# Side-chain changes in a minibinder against a RelE family toxin

The starting design was a helical minibinder of 92 residues, modelled with its first and third helices against a RelE family toxin from Chitinophagaceae. Every structure and binding outcome here was computed, not measured.

Target sequence: MSYQVVFQSEAVIDTQTAFEWYEQQRSGLGYELIEEIEEALERLSRHPQHYSAPNQKYRKLRIKRFPYLIIFEIEDLKVIVIAVRRISQEPIH

Starting binder sequence: MSEAEAEALAFIEGAERFVARYIEYVEEHTPDPEERREDIEVLREAGREIREALEELTPENPERQFRKVIKLFADVLVRFQELRRERRERRR

The predicted pose of the binder on its target:
């Protein structure tokens, strides 16, 4: 039994943007990112409730090896991927 | 051409390059021949549909073609997630 994974347009654009950035750093590295994203989506399709939601709506999953989060929500038997965002730490102003 | 048409063209051409290079990547990095064939079949189908979206691009439909290719990209990601799940279940 599994959840259907669905992407919002923003998450697709996020993924392509991240992919292109890593391909500019080294040929092939962007595809390693895509592979880790696909492994993360497989985990989400089986046990999306494993990942807590601080505000009870959006959940976050850290992608292995790369500083990115998959931001998603659960609706019935769907995992809706809202965004794919880089983890960053910025100084406070 | 219009700004909207130019943006759609750039995105669709980028998606076409993504698929073509991904096929090369799979050929070099997927040692299991059944998994390699399955991945390449997904990518070739997507590449064919992206090519069709590019060929159908006109000054009147850039937003439609952009959304079509967005969906095709998403479908690839979802299909690969499904394939990875199926492969894990076969290994049990």
């Amino acid at each position: 039994m599994s959840y259907q994974v669905v992407f919002q347009s923003e998450a697709v654009i996020d993924t392509q943007t991240a992919f292109e950035w890593y391909e500019q750093q080294r040929s092939g590295l962007g595809y390693e990112l895509i592979e880790e994203i696909e492994e993360a989506l497989e985990r989400l399709s089986r046990h999306p409730q494993h990942y807590s939601a601080p505000n009870q709506k959006y959940r976050k999953l850290r992608i292995k090896r790369f500083p990115y989060l998959i931001i998603f929500e659960i609706e019935d038997l769907k995992v809706i991927v809202i965004a794919v965002r880089r983890i960053s730490q910025e100084p406070i102003h | 051409m219009s700004e909207a048409e130019a943006e759609a063209l750039a995105f669709i051409e980028g998606a076409e390059r993504f698929v073509a290079r991904y096929i090369e990547y799979v050929e070099e990095h997927t040692p299991d021949p059944e998994e390699r064939r399955e991945d390449i079949e997904v990518l070739r189908e997507a590449g064919r549909e992206i090519r069709e979206a590019l060929e159908e691009l006109t000054p009147e439909n850039p937003e439609r073609q952009f959304r079509k290719v967005i969906k095709l990209f998403a479908d690839v990601l979802v299909r690969f997630q499904e394939l990875r799940r199926e492969r894990r279940e076969r290994r049990r």

On binder helix 1, F11 rested against target Q16, while F18, R21, Y22 and Y25 gathered around target Y31. On helix 3, binder I70 and F73 covered target V12, and A74, L77 and V78 lay over the strand residue F7. Further along, binder F80, Q81, R84, R85 and R88 faced an acidic stretch formed by target E38, E39 and E42.

Each mutant was made from, and compared with, the best design up to that point, called the parent.

## 1. V78S and R85E

The V78S/R85E mutant was predicted to bind less strongly than the parent and was not kept. Binder S78 gave up valine's nonpolar contacts with target V5 and F7 for a hydrogen bond to the V5 backbone. Binder E85 formed a salt bridge with target R46 but put a negative charge beside E42, and the bridge from binder R88 to target E39 was lost. Either poorer packing or repulsion could have been responsible.

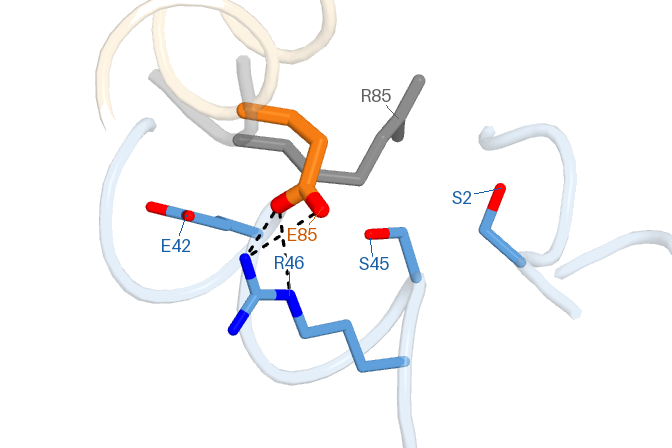
R85E near target E42, S45 and R46, with the old side chain in gray, the new one in orange and target residues in blue. Throughout, dashed lines are the polar contacts of just the one model drawn; the discussion ignores those that don't recur across predictions.

## 2. Y25H and A74S

Together, Y25H and A74S left predicted binding about as it was, and the parent was retained. The smaller binder H25 still touched target Y31 but no longer reached E35. Binder S74 stayed against target F7 and added a hydrogen bond to its backbone. Elsewhere, binder F18 lost target Y31 and I34 while R85 gained a salt bridge with target E42, so gains and losses may have cancelled.

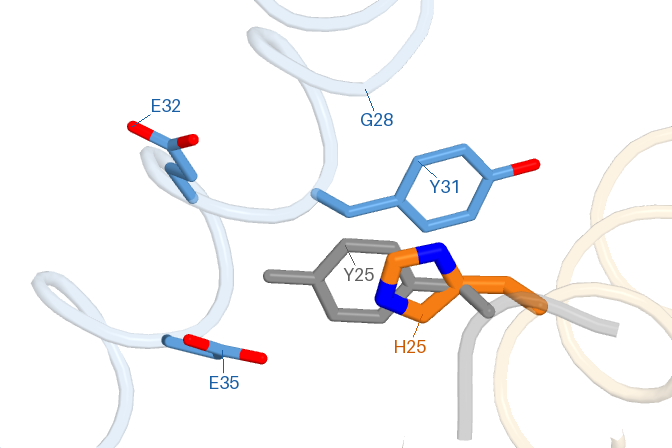
Y25H beside target Y31 and E35.

## 3. F11M and Y22A

With F11M and Y22A, computed binding deteriorated sharply, and both were discarded. The mutant could not be placed reliably on the target. In the parent, binder F11 had covered target Q16, and Y22 had lain against target Y31 and I34. Removing both aromatic rings probably stripped away much of helix 1's contact surface, although their separate roles were unresolved.

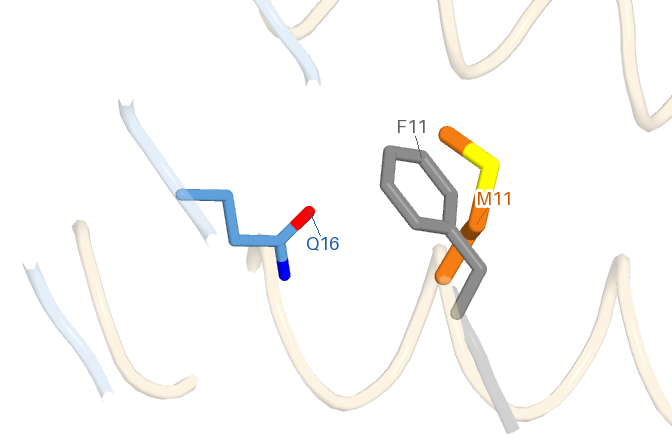
F11M near target Q16, with the mutant laid onto the parent's pose.

## 4. L77M

L77M was predicted to be highly detrimental and was dropped. Binder L77 had sat between target F7 and E38, in the middle of the helix 3 contact, and with methionine no dependable binding mode emerged. Methionine is also nonpolar but is longer and unbranched, which suggested that shape mattered here.

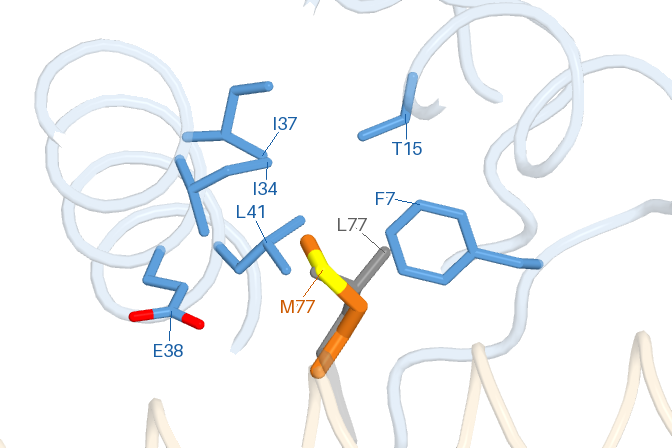
L77M among target F7, I34, E38 and L41.

## 5. L77H

Of the parent and the L77H mutant, the parent was by far the better predicted binder and stayed in place. The mutant's position on the target was uncertain. A flat, polar imidazole was presumably a poor substitute for leucine against the ring of target F7.

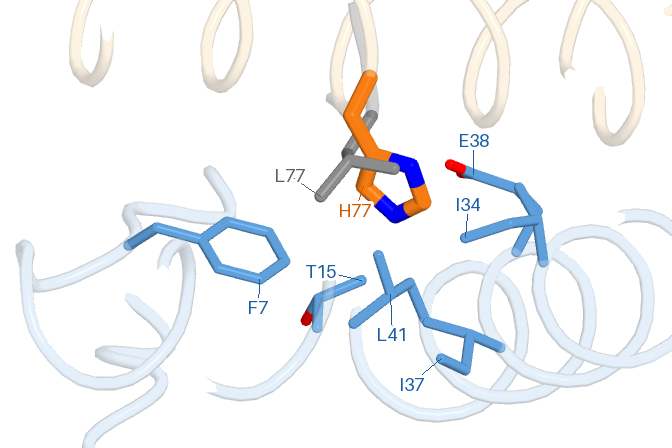
L77H near target F7 and E38, with the mutant laid onto the parent's pose.

## 6. L77P

Computationally, the L77P mutant bound far less favorably than the parent and was set aside. No trustworthy complex was obtained. Proline lacks both leucine's reach toward target F7 and a backbone amide hydrogen, so it may have distorted binder helix 3 as well as removing contact.

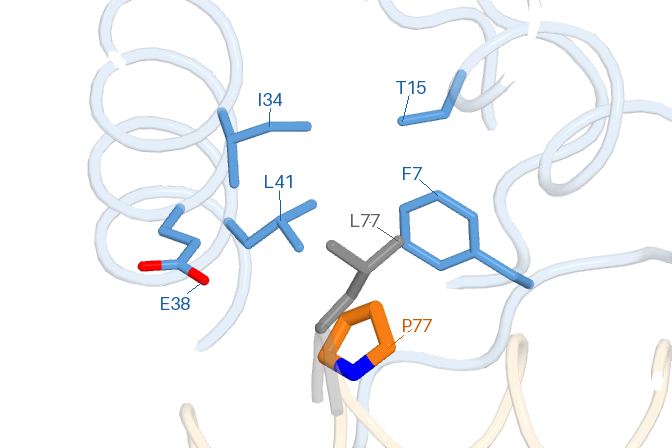
L77P with target F7, I34, E38 and L41.

## 7. Y22E and I70W

The Y22E/I70W mutant was expected to bind much less strongly than the parent and was not pursued. It had no well-defined docking arrangement. Y22E replaced the binder ring against target Y31 and I34 with a charge, while I70W put a bulky indole where isoleucine had fitted against target S9, V12 and I13. Either could have disrupted the fit.

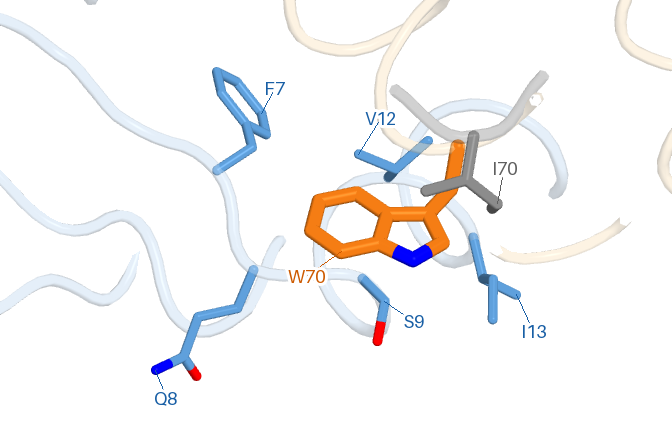
I70W near target S9, V12 and I13.

## 8. I70H

I70H greatly weakened predicted binding and was rejected. The model could not settle on a credible complex. As a single change, it pointed directly to binder position 70, where the aliphatic surface of target V12 and I13 apparently suited isoleucine better than a polar ring.

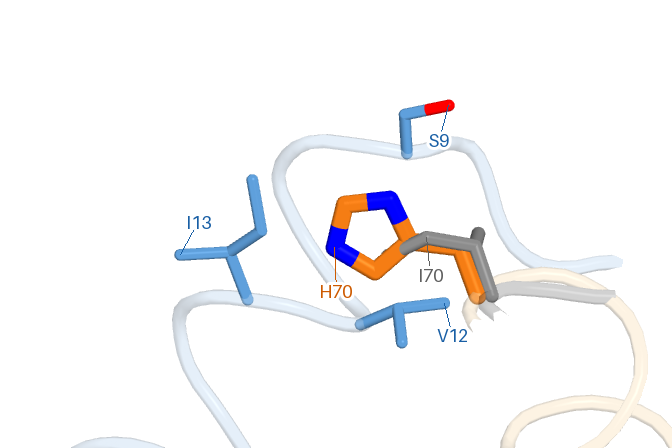
I70H facing target S9, V12 and I13.

## 9. L77Q

With L77Q, modelled binding fell far below that of the parent, which was retained. Again the binder's placement was unreliable. Glutamine is close to leucine in size, but its amide needs hydrogen-bond partners that the ring of target F7 would scarcely supply.

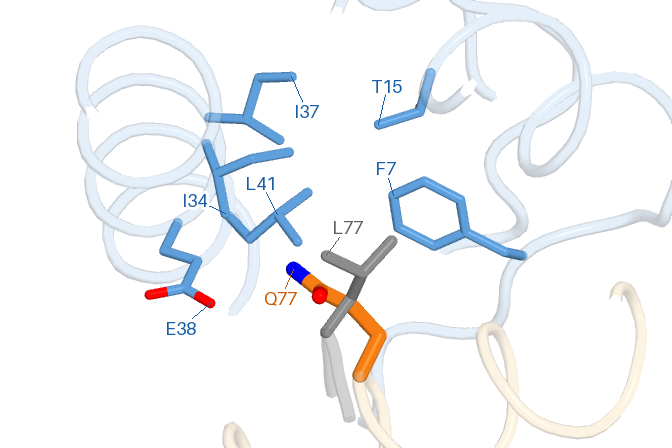
L77Q among target F7, I34, E38 and L41.

## 10. E3P and F80M

The combination of E3P and F80M was predicted to be highly beneficial, and this mutant became the parent. Binder position 3 made no steady target contact before or after, and M80 lay against target E38 as phenylalanine had. The contacts changed nearby: binder Y22 gained a hydrogen bond to target E38, L77 reached target I34, and Q81 rested against target E38 while losing its bond to S45. Flexible methionine may have let the helices settle more closely, but neither change was tested alone.

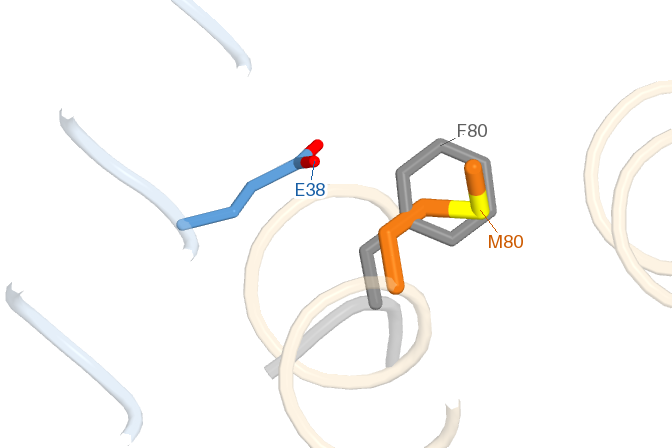
F80M against target E38.

## 11. F73Y

Between the F73Y mutant and its parent, the mutant was the better predicted binder, and it was carried forward. Binder Y73 preserved the ring's contacts with target V12 and Q16 and added a hydrogen bond to Q16. Tyrosine seemed to suit this mixed surface, covering the valine while offering the glutamine a polar partner.

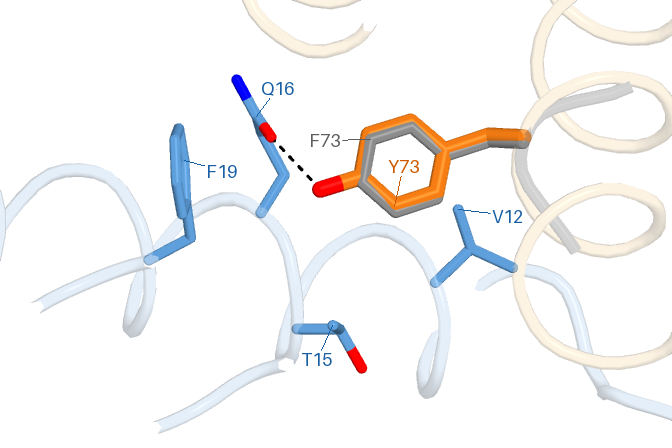
F73Y beside target V12 and Q16.

## 12. Y73D and V78P

In the calculations, the Y73D/V78P mutant compared very unfavorably with the parent and was discarded. The short binder D73 touched target V12 but lost all contact with Q16. Binder P78 still met target V5 and F7, though proline may have strained the helix. On helix 1, binder F18 also lost target Y31, suggesting that the paired changes disturbed more than their own sites.

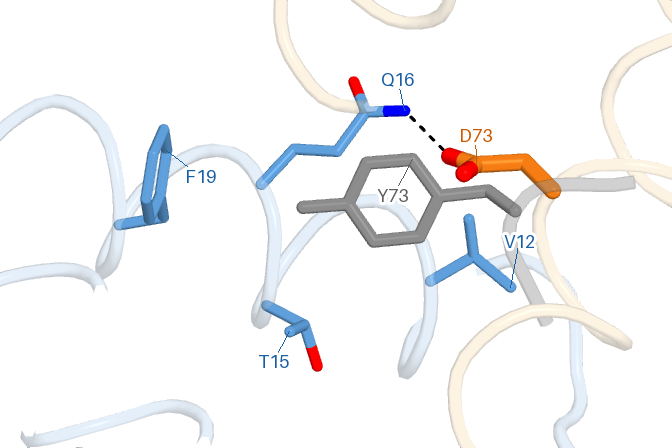
Y73D near target V12 and Q16.

## 13. Y25W and R67Q

The Y25W/R67Q mutant appeared in the model to bind about as strongly as the parent, and neither change was adopted. Binder W25 kept tyrosine's contacts with target G28, Y31 and E35, including a hydrogen bond to E35, and extended to E32. Binder Q67 hydrogen-bonded to target S9, whereas arginine had had no steady partner. The added contacts, perhaps too peripheral, brought no clear gain.

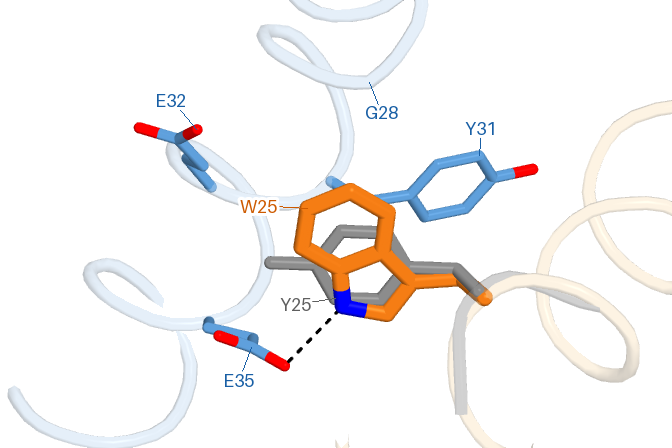
Y25W with target G28, Y31, E32 and E35.

## 14. R21G

R21G left predicted binding essentially unchanged and was not carried forward. Binder R21 had leaned on target Y31, which glycine only grazed. That contact seemed dispensable, possibly because binder F18, Y22 and Y25 already surrounded the same ring.

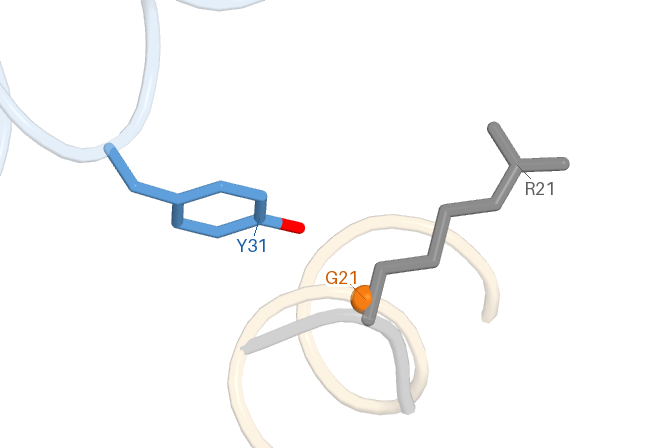
R21G next to target Y31.

## 15. F11Y and V78F

With F11Y and V78F, computed binding declined steeply, and the parent was kept. Binder Y11 reached target I13 and hydrogen-bonded to Q16, but binder Y73 lost its own bond to that glutamine. The larger binder F78 touched target V5 but no longer F7, and binder M80 and Q81 lost target E38 and L41, respectively. Competition for Q16 or displacement of helix 3 could each explain the decline.

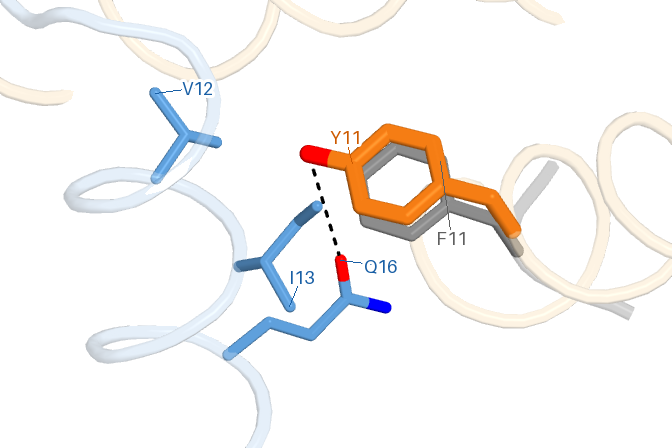
F11Y near target V12, I13 and Q16.

## 16. F18Y

F18Y was predicted to be detrimental and was dropped. Binder Y18 kept phenylalanine's contacts with target F19, Y31 and I34, but its hydroxyl gained no partner. Hydrogen bonding between binder Y73 and target Q16 disappeared, as did the salt bridge from binder R88 to target E42. A polar group on this hydrophobic patch may have shifted the fit.

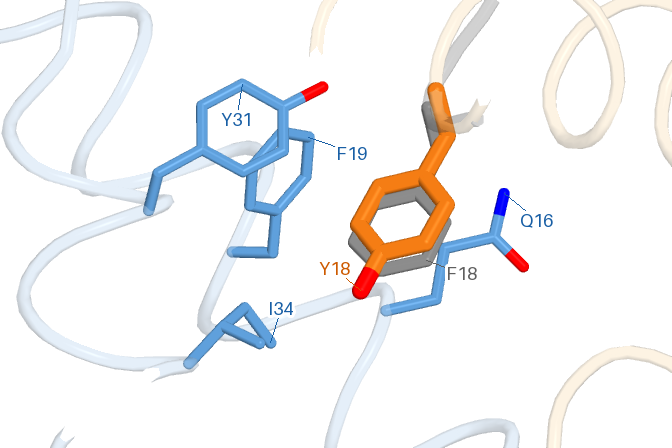
F18Y among target Q16, F19, Y31 and I34.

## 17. L77G

Of the L77G mutant and the parent, the parent was much the stronger binder in the prediction and was retained. Binder L77 had contacted target F7 and I34. The mutant adopted a different pose, in which G77 only brushed target Y31 and E35. Leucine's side chain therefore seemed to help fix the binder's orientation.

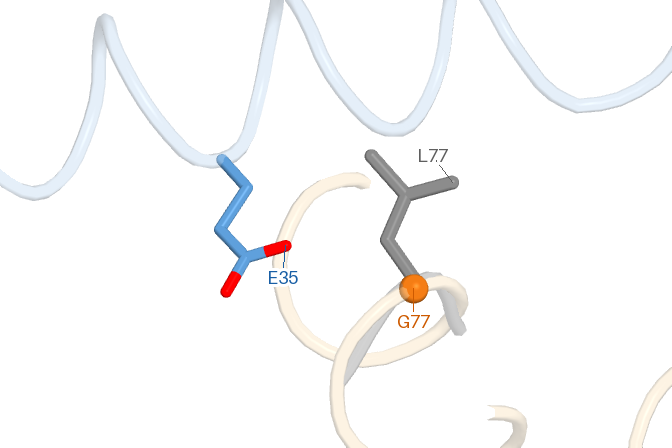
L77G near target E35, with the parent binder laid onto the mutant's pose.

## 18. R88H

Computationally, the R88H mutant bound comparably to the parent and did not replace it. Binder R88 had formed salt bridges with target E39 and E42 but lay close to the like-charged R46. Histidine touched and hydrogen-bonded to E42 instead. Relief of repulsion may have offset the lost bridges.

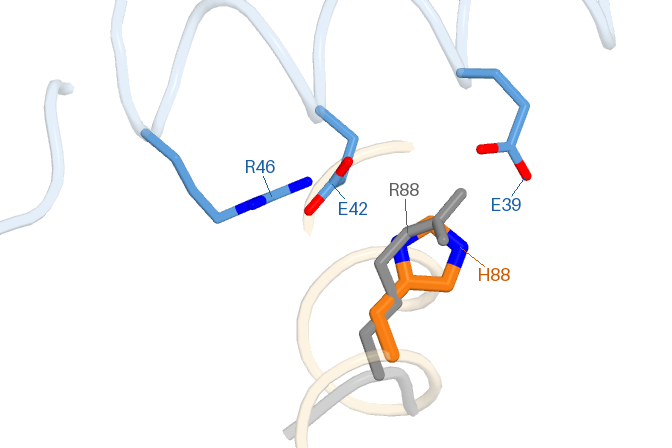
R88H near target E39, E42 and R46.

## What the predictions favor

The best design carried E3P, F73Y and F80M. It had a confidently modelled interface and was predicted to bind far better than the starting design.

Final binder sequence: MSPAEAEALAFIEGAERFVARYIEYVEEHTPDPEERREDIEVLREAGREIREALEELTPENPERQFRKVIKLYADVLVRMQELRRERRERRR

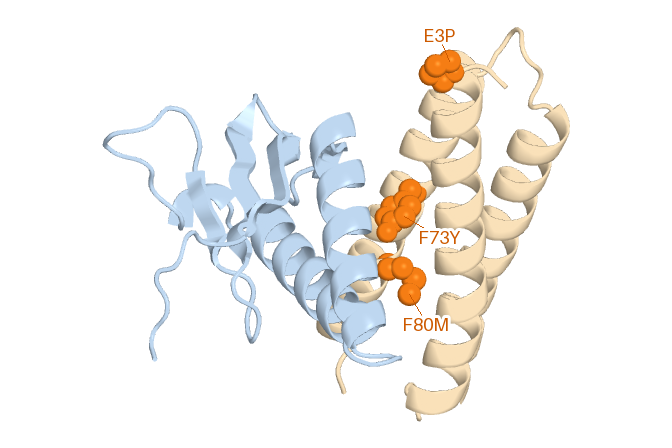
The final complex, with the target in pale blue, the binder in pale orange and side chains that differ from the start as orange spheres.

The predictions favored closely fitted aliphatic side chains on binder helix 3: leucine at 77 against target F7 and I34, and isoleucine at 70 against target V12 and I13. Every replacement tried at these positions fared far worse, even methionine at 77. Valine at binder 78 also seemed worth keeping over target V5 and F7, although its replacements always came with another change.

Aromatic rings suited the neighboring surface. Tyrosine was preferred at binder 73, where its hydroxyl reached target Q16, and phenylalanine at 18, against target F19, Y31 and I34. Evidence for keeping binder F11 and Y22 came only from paired changes, as did support for M80 beside target E38.

Binder R84 and R88 complemented the target's acidic stretch, though histidine served about as well at 88, and binder positions 21, 25, 67 and 74 also appeared tolerant. The predictions argued chiefly against polar groups on the hydrophobic patches, proline within the contacting part of helix 3, and any reshaping of the leucine that met target F7.